# Recognizing a lysine-rich face of RelE with a nanobody

One face of the addiction module toxin RelE from Candidatus Roizmanbacteria poses a mixed chemical problem. Its helices set charged lysines among nonpolar side chains, and a neighbouring strand offers backbone hydrogen bonds. A partner has to cover the greasy parts while compensating the polar ones for the water they lose.

The target sequence is: MRITLSSRAKKELKKIQKIDQISLVKKLKSLTDPSLQKKGEKLTGYSDMFRVRVGDYRIVYKEMKGEVYIVLIGHRKDIYQLLRQFFN

The starting binder is a nanobody (VHH) of 120 residues: QVQLQESGGGLVQPGGSLRLSCAASGFTIRKHDMYWVRQAPEKGLEWVSTIEGGSGPTYYKDSVKGRFTVSRDNAKNTLYLQMNSLKPEDAAQYYCATIDFDGPDVPLYRGQGTQVTVSS

Predicted structure:
């Protein structure tokens, strides 16, 4: 299973504190491995979108045929505002 | 092709010191953030230290602050981790790493690692 990040998700990941970047990248990698992946929580009100937690951060993604597409990465305080802006 | 090769691991007594090296090829470490991570048996990969590209601000996991120092030699394209006052909990396989934030899957590159063993 392949993984692709949106341009927005890449920008947010690059800006996140250095101490958290490794944990986030490790989690991204695990999303493509069914033996290691616990399914994220399905987002209410959005089709085929899921959220996983990494400390104070959240990864929002879609599962597509043969691919995981990372829509947003952000701090838990900001993620819902970002989702509303992204889909508005 | 990005390649990273760690060296300098070994066996030390508690309170001892080691200096790890990471030779990089296929990119210039001066402009990239570089990371030290470690993995102990039955544990996941743990972040230890970061040095930013450019001016090089450094960051450390709380449990190693004051004992470990990350640095680099841009002329040799080599990253270092000076480890002082080593404790048994520091024993692990140590890896240097970099992240390609421009890649579509944001790959993490790391070397084969070098083993640090701390025995009483």
């Amino acid at each position: 299973m392949r993984i692709t990040l949106s341009s927005r998700a890449k920008k947010e990941l690059k800006k996140i504190q250095k101490i958290d970047q490794i944990s986030l990248v490790k989690k991204l990698k695990s999303l493509t491995d069914p033996s290691l992946q616990k399914k994220g929580e399905k987002l209410t009100g959005y089709s085929d979108m899921f959220r996983v937690r990494v400390g104070d951060y959240r990864i929002v993604y879609k599962e597509m045929k043969g691919e995981v597409y990372i829509v947003l990465i952000g701090h838990r305080k900001d993620i819902y505002q970002l989702l509303r802006q992204f889909f508005n | 092709q990005v390649q990273l090769q760690e060296s300098g691991g070994g066996l030390v007594q508690p309170g001892g010191s080691l200096r790890l090296s990471c030779a990089a090829s296929g990119f210039t470490i001066r402009k990239h953030d570089m990371y030290w991570v470690r993995q102990a048996p039955e544990k996941g990969l743990e972040w230890v230290s970061t040095i930013e590209g450019g001016s090089g601000p450094t960051y450390y996991k709380d449990s190693v602050k004051g004992r470990f120092t990350v640095s680099r030699d841009n002329a040799k394209n080599t990253l270092y981790l000076q480890m002082n006052s080593l404790k048994p909990e520091d024993a692990a396989q140590y890896y240097c790493a970099t992240i390609d934030f421009d890649g579509p899957d944001v790959p993490l590159y790391r070397g084969q690692g070098t083993q640090v063993t701390v025995s009483s």

Binding has not been measured, and every structure and outcome here is a computational prediction. Numbering runs sequentially along each chain, without an antibody scheme. Target residues are labelled as such, and all others belong to the binder. Each variant is made from, and compared with, the baseline, meaning the best design so far.

At the start, CDR1 and CDR2 gather around target K18, framework residues cover target I19 and I22, and CDR3 reaches from the helical surface to the strand.

## CDR3 and the target strand

Following Y to L at position 35 and P to L at position 104, the complex shows impaired predicted binding. In the baseline, Y35 hydrogen-bonds to target Q21 and rests against target I22, while P104 pairs backbone to backbone with target L5. Leucine supplies neither tyrosine's hydroxyl nor proline's rigidity. Either loss could matter, but the variant cannot be placed reliably on the target.

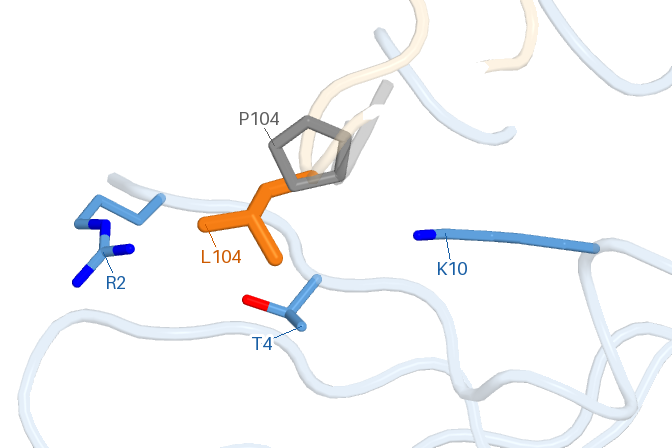
P to L at position 104 is shown near target R2, T4 and K10, with the old side chain gray, the new one orange and target residues blue. Throughout, dashed lines are the polar contacts of just the one model drawn; the description keeps to bonds found in a majority of the models.

With P to Y at position 104 alone, predicted affinity falls sharply. No dependable binding geometry emerges. Since the original bond to target L5 uses the backbone, proline's ring probably contributes by shaping the loop, which tyrosine cannot do in the same way.

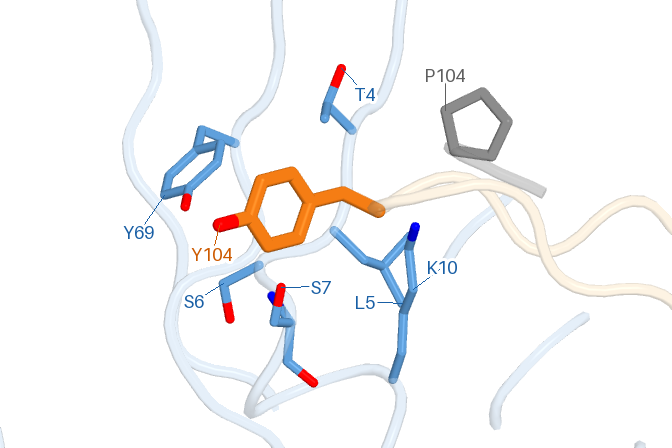
P to Y at position 104 is laid onto the earlier design's pose, beside target T4, L5, S6, S7, K10 and Y69.

Change D to G at position 105 and the nanobody ends up a weaker binder in the prediction. D105 lies against target I3, and glycine removes that side chain while adding flexibility. Both may carry a cost, although the variant's position is too uncertain to tell.

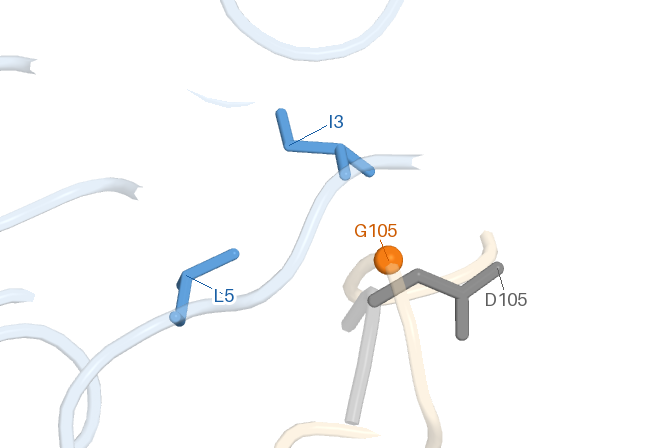
D to G at position 105 appears with target I3 and L5.

## CDR3 along the helical surface

Once F to W at position 101, G to T at position 103 and L to V at position 108 are in the sequence, affinity is expected to be lower. In the baseline, F101 sits against target L13, K14 and Q21, the G103 backbone hydrogen-bonds to target K10, and L108 meets target V25. A larger ring, a more restricted backbone or a shorter side chain could each disturb this fit. The new contacts are unresolved, and the starting design remains the baseline.

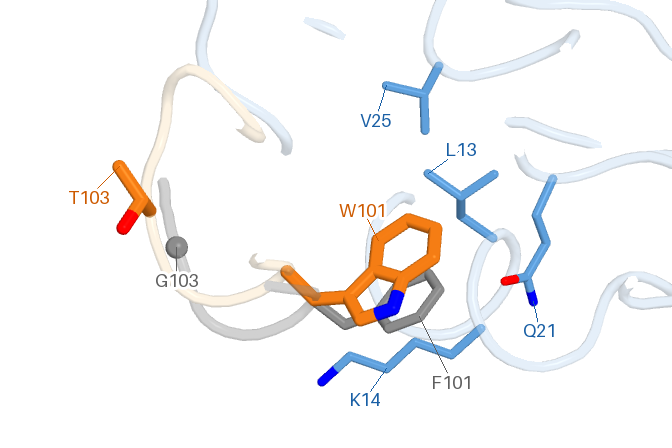
F to W at position 101 and G to T at position 103 are drawn with target L13, K14, Q21 and V25.

Once D to G at position 105 and P to D at position 107 are introduced, the nanobody is predicted to bind more tightly. Position 107, previously without a steady partner, forms a salt bridge with target K29. Position 105 trades its contact with target I3 for a backbone hydrogen bond to target K10, which the F101 backbone now also engages. V106 replaces L108 against target V25, while W47 loses target I22 and F101 loses target Q21.

Because the glycine alone is unfavourable, the mutation at position 107 makes the difference in this pairing, perhaps through its charge or by releasing proline's constraint. Whether it would help without the glycine is untested. Both mutations enter the baseline.

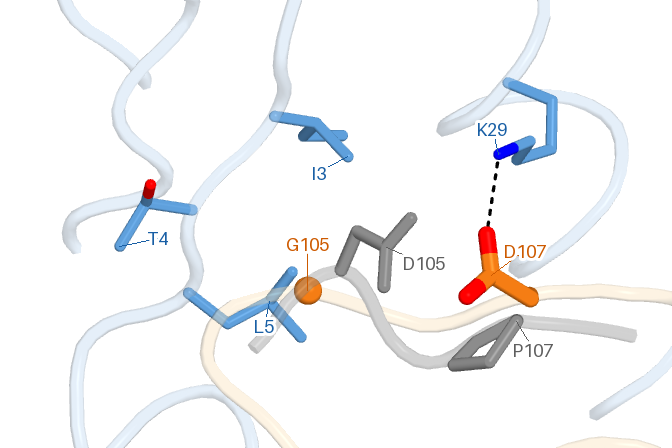
D to G at position 105 and P to D at position 107 appear with target I3, T4, L5 and K29.

The mutation F to Y at position 101 stabilizes the modelled complex. The residue keeps its backbone bond to target K10 and its contacts with target L13 and K14, and adds a hydrogen bond to target Q21. The hydroxyl apparently gives the glutamine a partner without spoiling the ring's fit. Meanwhile, Y35 goes from hydrogen-bonding with target Q21 to resting against it, W47 regains target I22, and Y59 reaches target I19. Y101 is carried forward.

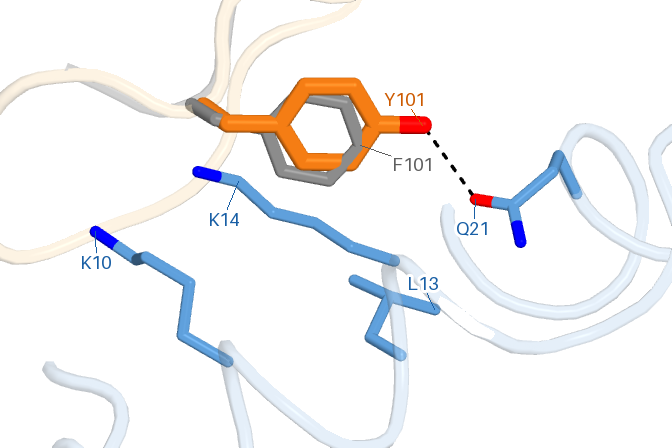
F to Y at position 101 is shown among target K10, L13, K14 and Q21.

## The loops around target K18 and K10

Following I to F at position 29, P to T at position 57 and Y to H at position 59, the complex shows improved predicted binding. Positions 29 in CDR1 and 57 in CDR2 have no persistent target contact before or after. H59 stays against target K18 but gives up target I19. D33 loses its close packing with target K18 while keeping their salt bridge, and L45 loses a backbone hydrogen bond to target K26. These contacts do not explain the gain, and no single mutation can be credited. All three join the baseline.

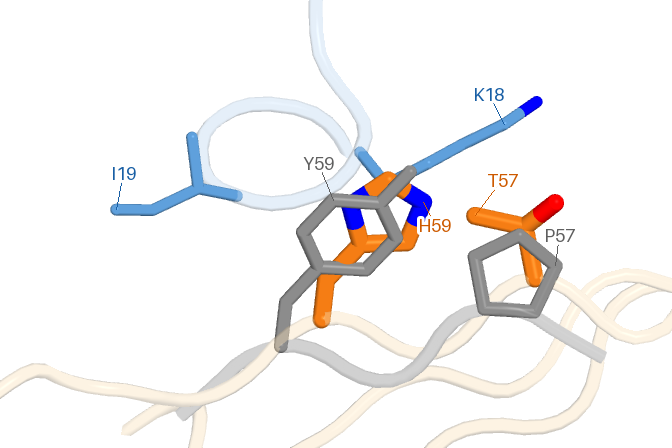
Y to H at position 59 and P to T at position 57 are drawn with target K18 and I19.

Change I to M at position 99, G to K at position 103 and G to A at position 105, and predicted binding ends up far weaker. I99 normally covers target Q21 and V25, and both glycines hydrogen-bond to target K10 through their backbones. Added side chains may hinder that loop shape, and a new lysine may repel the target's own. Without a trustworthy placement, these remain inferences.

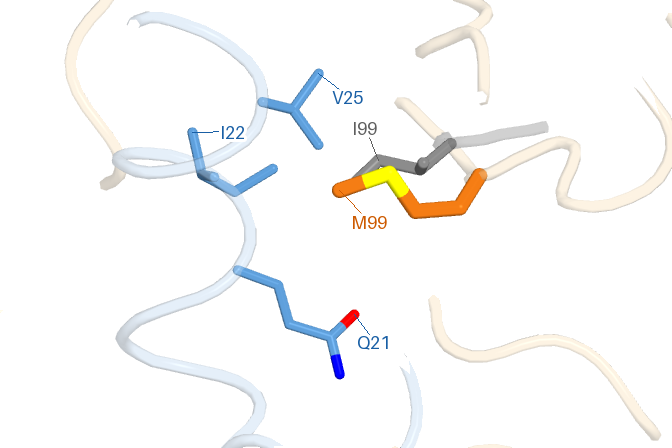
I to M at position 99 appears with target Q21, I22 and V25.

Once D to Q at position 33 is in the sequence, computed affinity is much lower. Glutamine still touches target K18 and hydrogen-bonds to it, but the salt bridge is gone. Gains elsewhere do not compensate: Y35 hydrogen-bonds to target Q21, V106 meets target L5, and D107 recovers a salt bridge to target K29 that has lapsed in the baseline. The negative charge at this CDR1 position seems to supply something a neutral partner cannot.

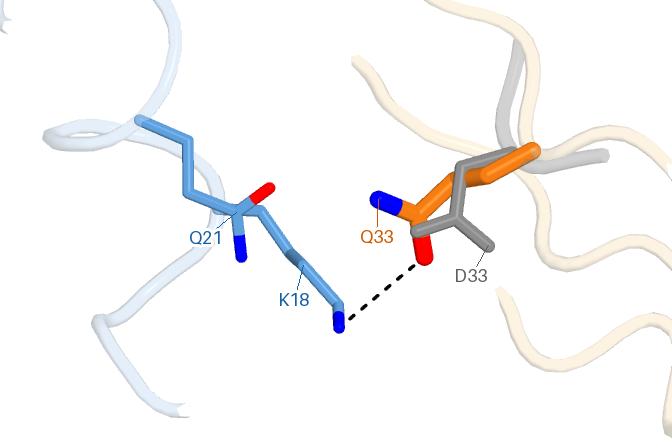
D to Q at position 33 is shown beside target K18 and Q21.

## The nonpolar patch at target V25

The mutation V to W at position 106 strongly destabilizes the modelled complex. Valine fits against target V25, whereas the tryptophan variant has no well-defined arrangement on the target. The indole is plausibly too large for the space beneath CDR3.

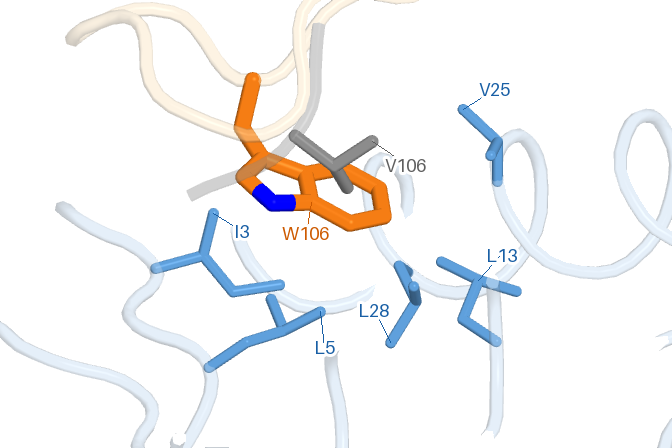
V to W at position 106 is drawn with target I3, L5, L13, V25 and L28.

Following Y to W at position 101, G to E at position 105 and V to L at position 106, predicted binding is severely impaired. Tryptophan lacks the hydroxyl suited to target Q21, glutamate replaces a glycine whose backbone engages target K10, and leucine alters the shape presented to target V25. The resulting contacts cannot be read reliably, nor the three effects separated.

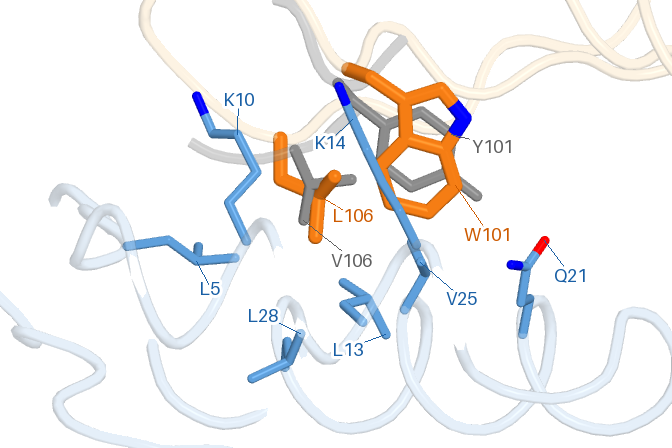
Y to W at position 101 and V to L at position 106 appear with target residues including K10, L13, Q21 and V25.

With V to T at position 106, predicted affinity drops steeply. Threonine is close to valine in size and branching, but substitutes a hydroxyl for a methyl group. Although the variant's binding geometry is uncertain, the result suggests that the contact with target V25 needs nonpolar character as well as suitable size.

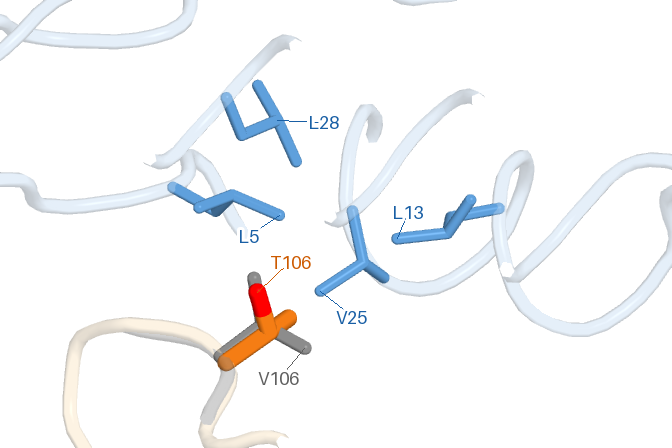
V to T at position 106 is shown with target L5, L13, V25 and L28.

## The surroundings of target K18 and Q21

Change Y to W at position 35, T to Q at position 50 and H to E at position 59, and the nanobody ends up with weaker predicted binding. W35 keeps target Q21 and I22 and also reaches target K18. Q50 stays against that lysine, W47 joins it, and E59 forms a salt bridge to it while D33 loses its own. In the framework, L45 shifts from target K26 to target I19 and I22, and V37 loses target I22. A bridge from position 59 may be a poor substitute for one from position 33, though the other mutations could also be responsible.

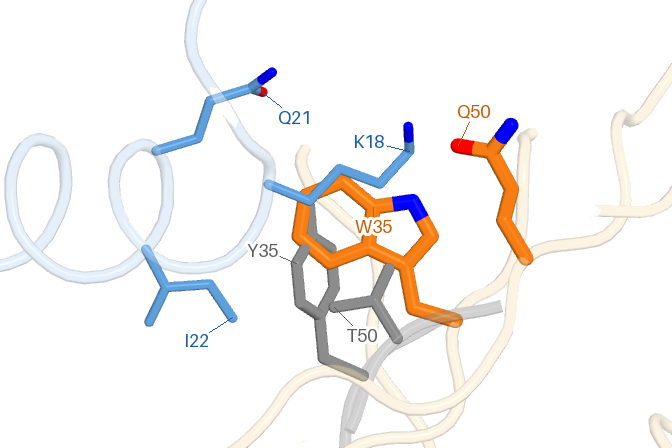
Y to W at position 35 and T to Q at position 50 are drawn with target K18, Q21 and I22.

Once D to P at position 33, Y to F at position 101 and D to I at position 102 are in the sequence, affinity is expected to be far lower. P33 only grazes target K18, with no salt bridge. F101 retains the tyrosine's contacts except the hydrogen bond to target Q21, and position 102 remains at the fringe of target K10. Y35 now hydrogen-bonds to target Q21 and touches target K18, V106 reaches target L5, and V37 leaves target I22. The result fits a need for charge at position 33 without isolating it.

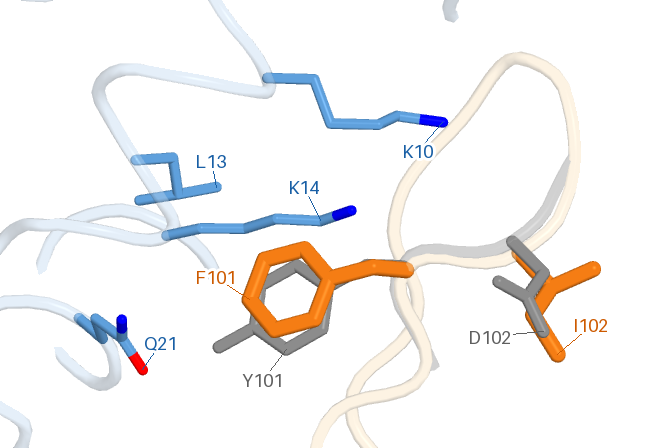
Y to F at position 101 and D to I at position 102 appear with target K10, L13, K14 and Q21.

## The backbone pairing with target L5

Once P to S at position 104 is introduced, the nanobody is predicted to become a much weaker binder. The backbone bond to target L5 survives, V106 gains contact with target L5, and D107 bridges to target K29. However, Y35 loses its packing against target Q21, and V37 against target I22. These changes do not readily explain so large a penalty. As with leucine and tyrosine here, the likely missing ingredient is proline's restraint on the loop.

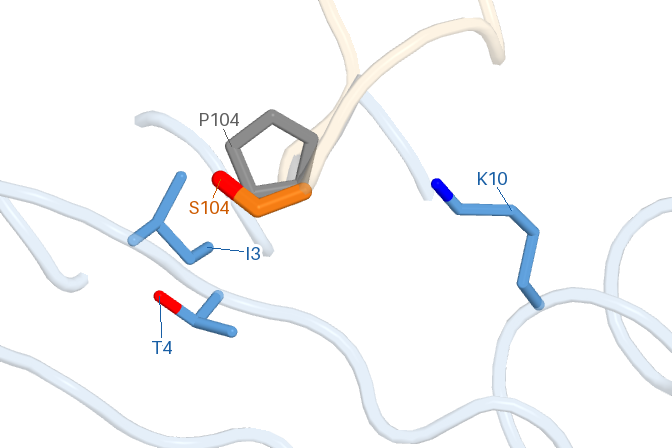
P to S at position 104 is shown near target I3, T4 and K10.

Together, G to R at position 103, P to R at position 104 and V to A at position 106 greatly destabilize the modelled complex. The original residues engage target K10, L5 and V25, respectively, and their replacements cannot be located with confidence. Positive charge near a lysine, a looser backbone and reduced nonpolar surface are all plausible causes.

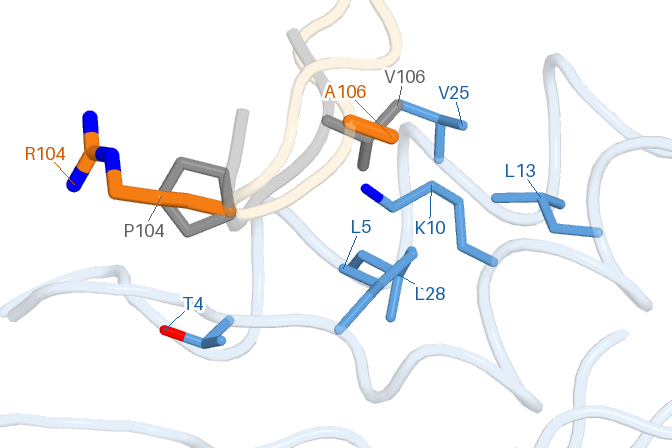
P to R at position 104 and V to A at position 106 are drawn with target T4, L5, K10, L13, V25 and L28.

## The interface as a whole

The best design overall combines I to F at position 29, P to T at position 57, Y to H at position 59, F to Y at position 101, D to G at position 105 and P to D at position 107. Its predicted binding is far better than that of the starting design, and its interface is modelled with moderate confidence.

Its sequence is: QVQLQESGGGLVQPGGSLRLSCAASGFTFRKHDMYWVRQAPEKGLEWVSTIEGGSGTTHYKDSVKGRFTVSRDNAKNTLYLQMNSLKPEDAAQYYCATIDYDGPGVDLYRGQGTQVTVSS

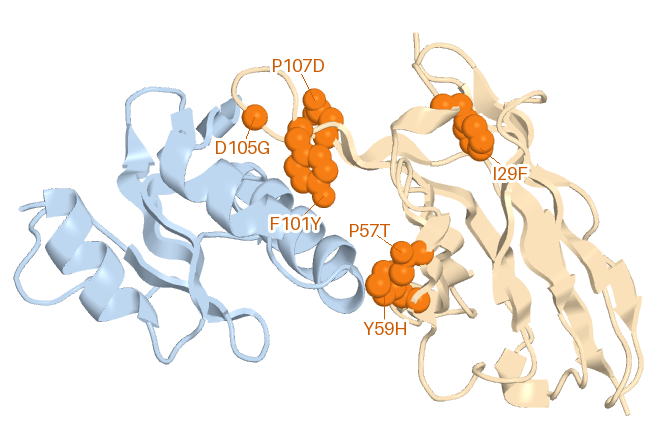
The whole final complex shows the target in pale blue and the binder in pale orange, with side chains that differ from the start as orange spheres.

The predictions favor an aspartate at position 33 facing target K18, with T50, E52 and H59 around the same lysine. Along the helical surface, they favor a tyrosine at position 101 that both packs and hydrogen-bonds, and a compact, nonpolar valine at position 106. Y35, V37, L45, W47 and I99 supply further aromatic and aliphatic cover.

Near the strand, the preferred loop has proline at position 104 paired with target L5, flanked by glycines whose backbones engage target K10. Glycine at position 105 is favored when accompanied by aspartate at position 107, although that residue's salt bridge is not a steady feature of the final model. The predictions argue against neutralizing position 33, replacing P104, or making position 106 bulky or polar. Less directly, since the evidence comes from combined mutations, they also discourage adding side chains to the flanking glycines.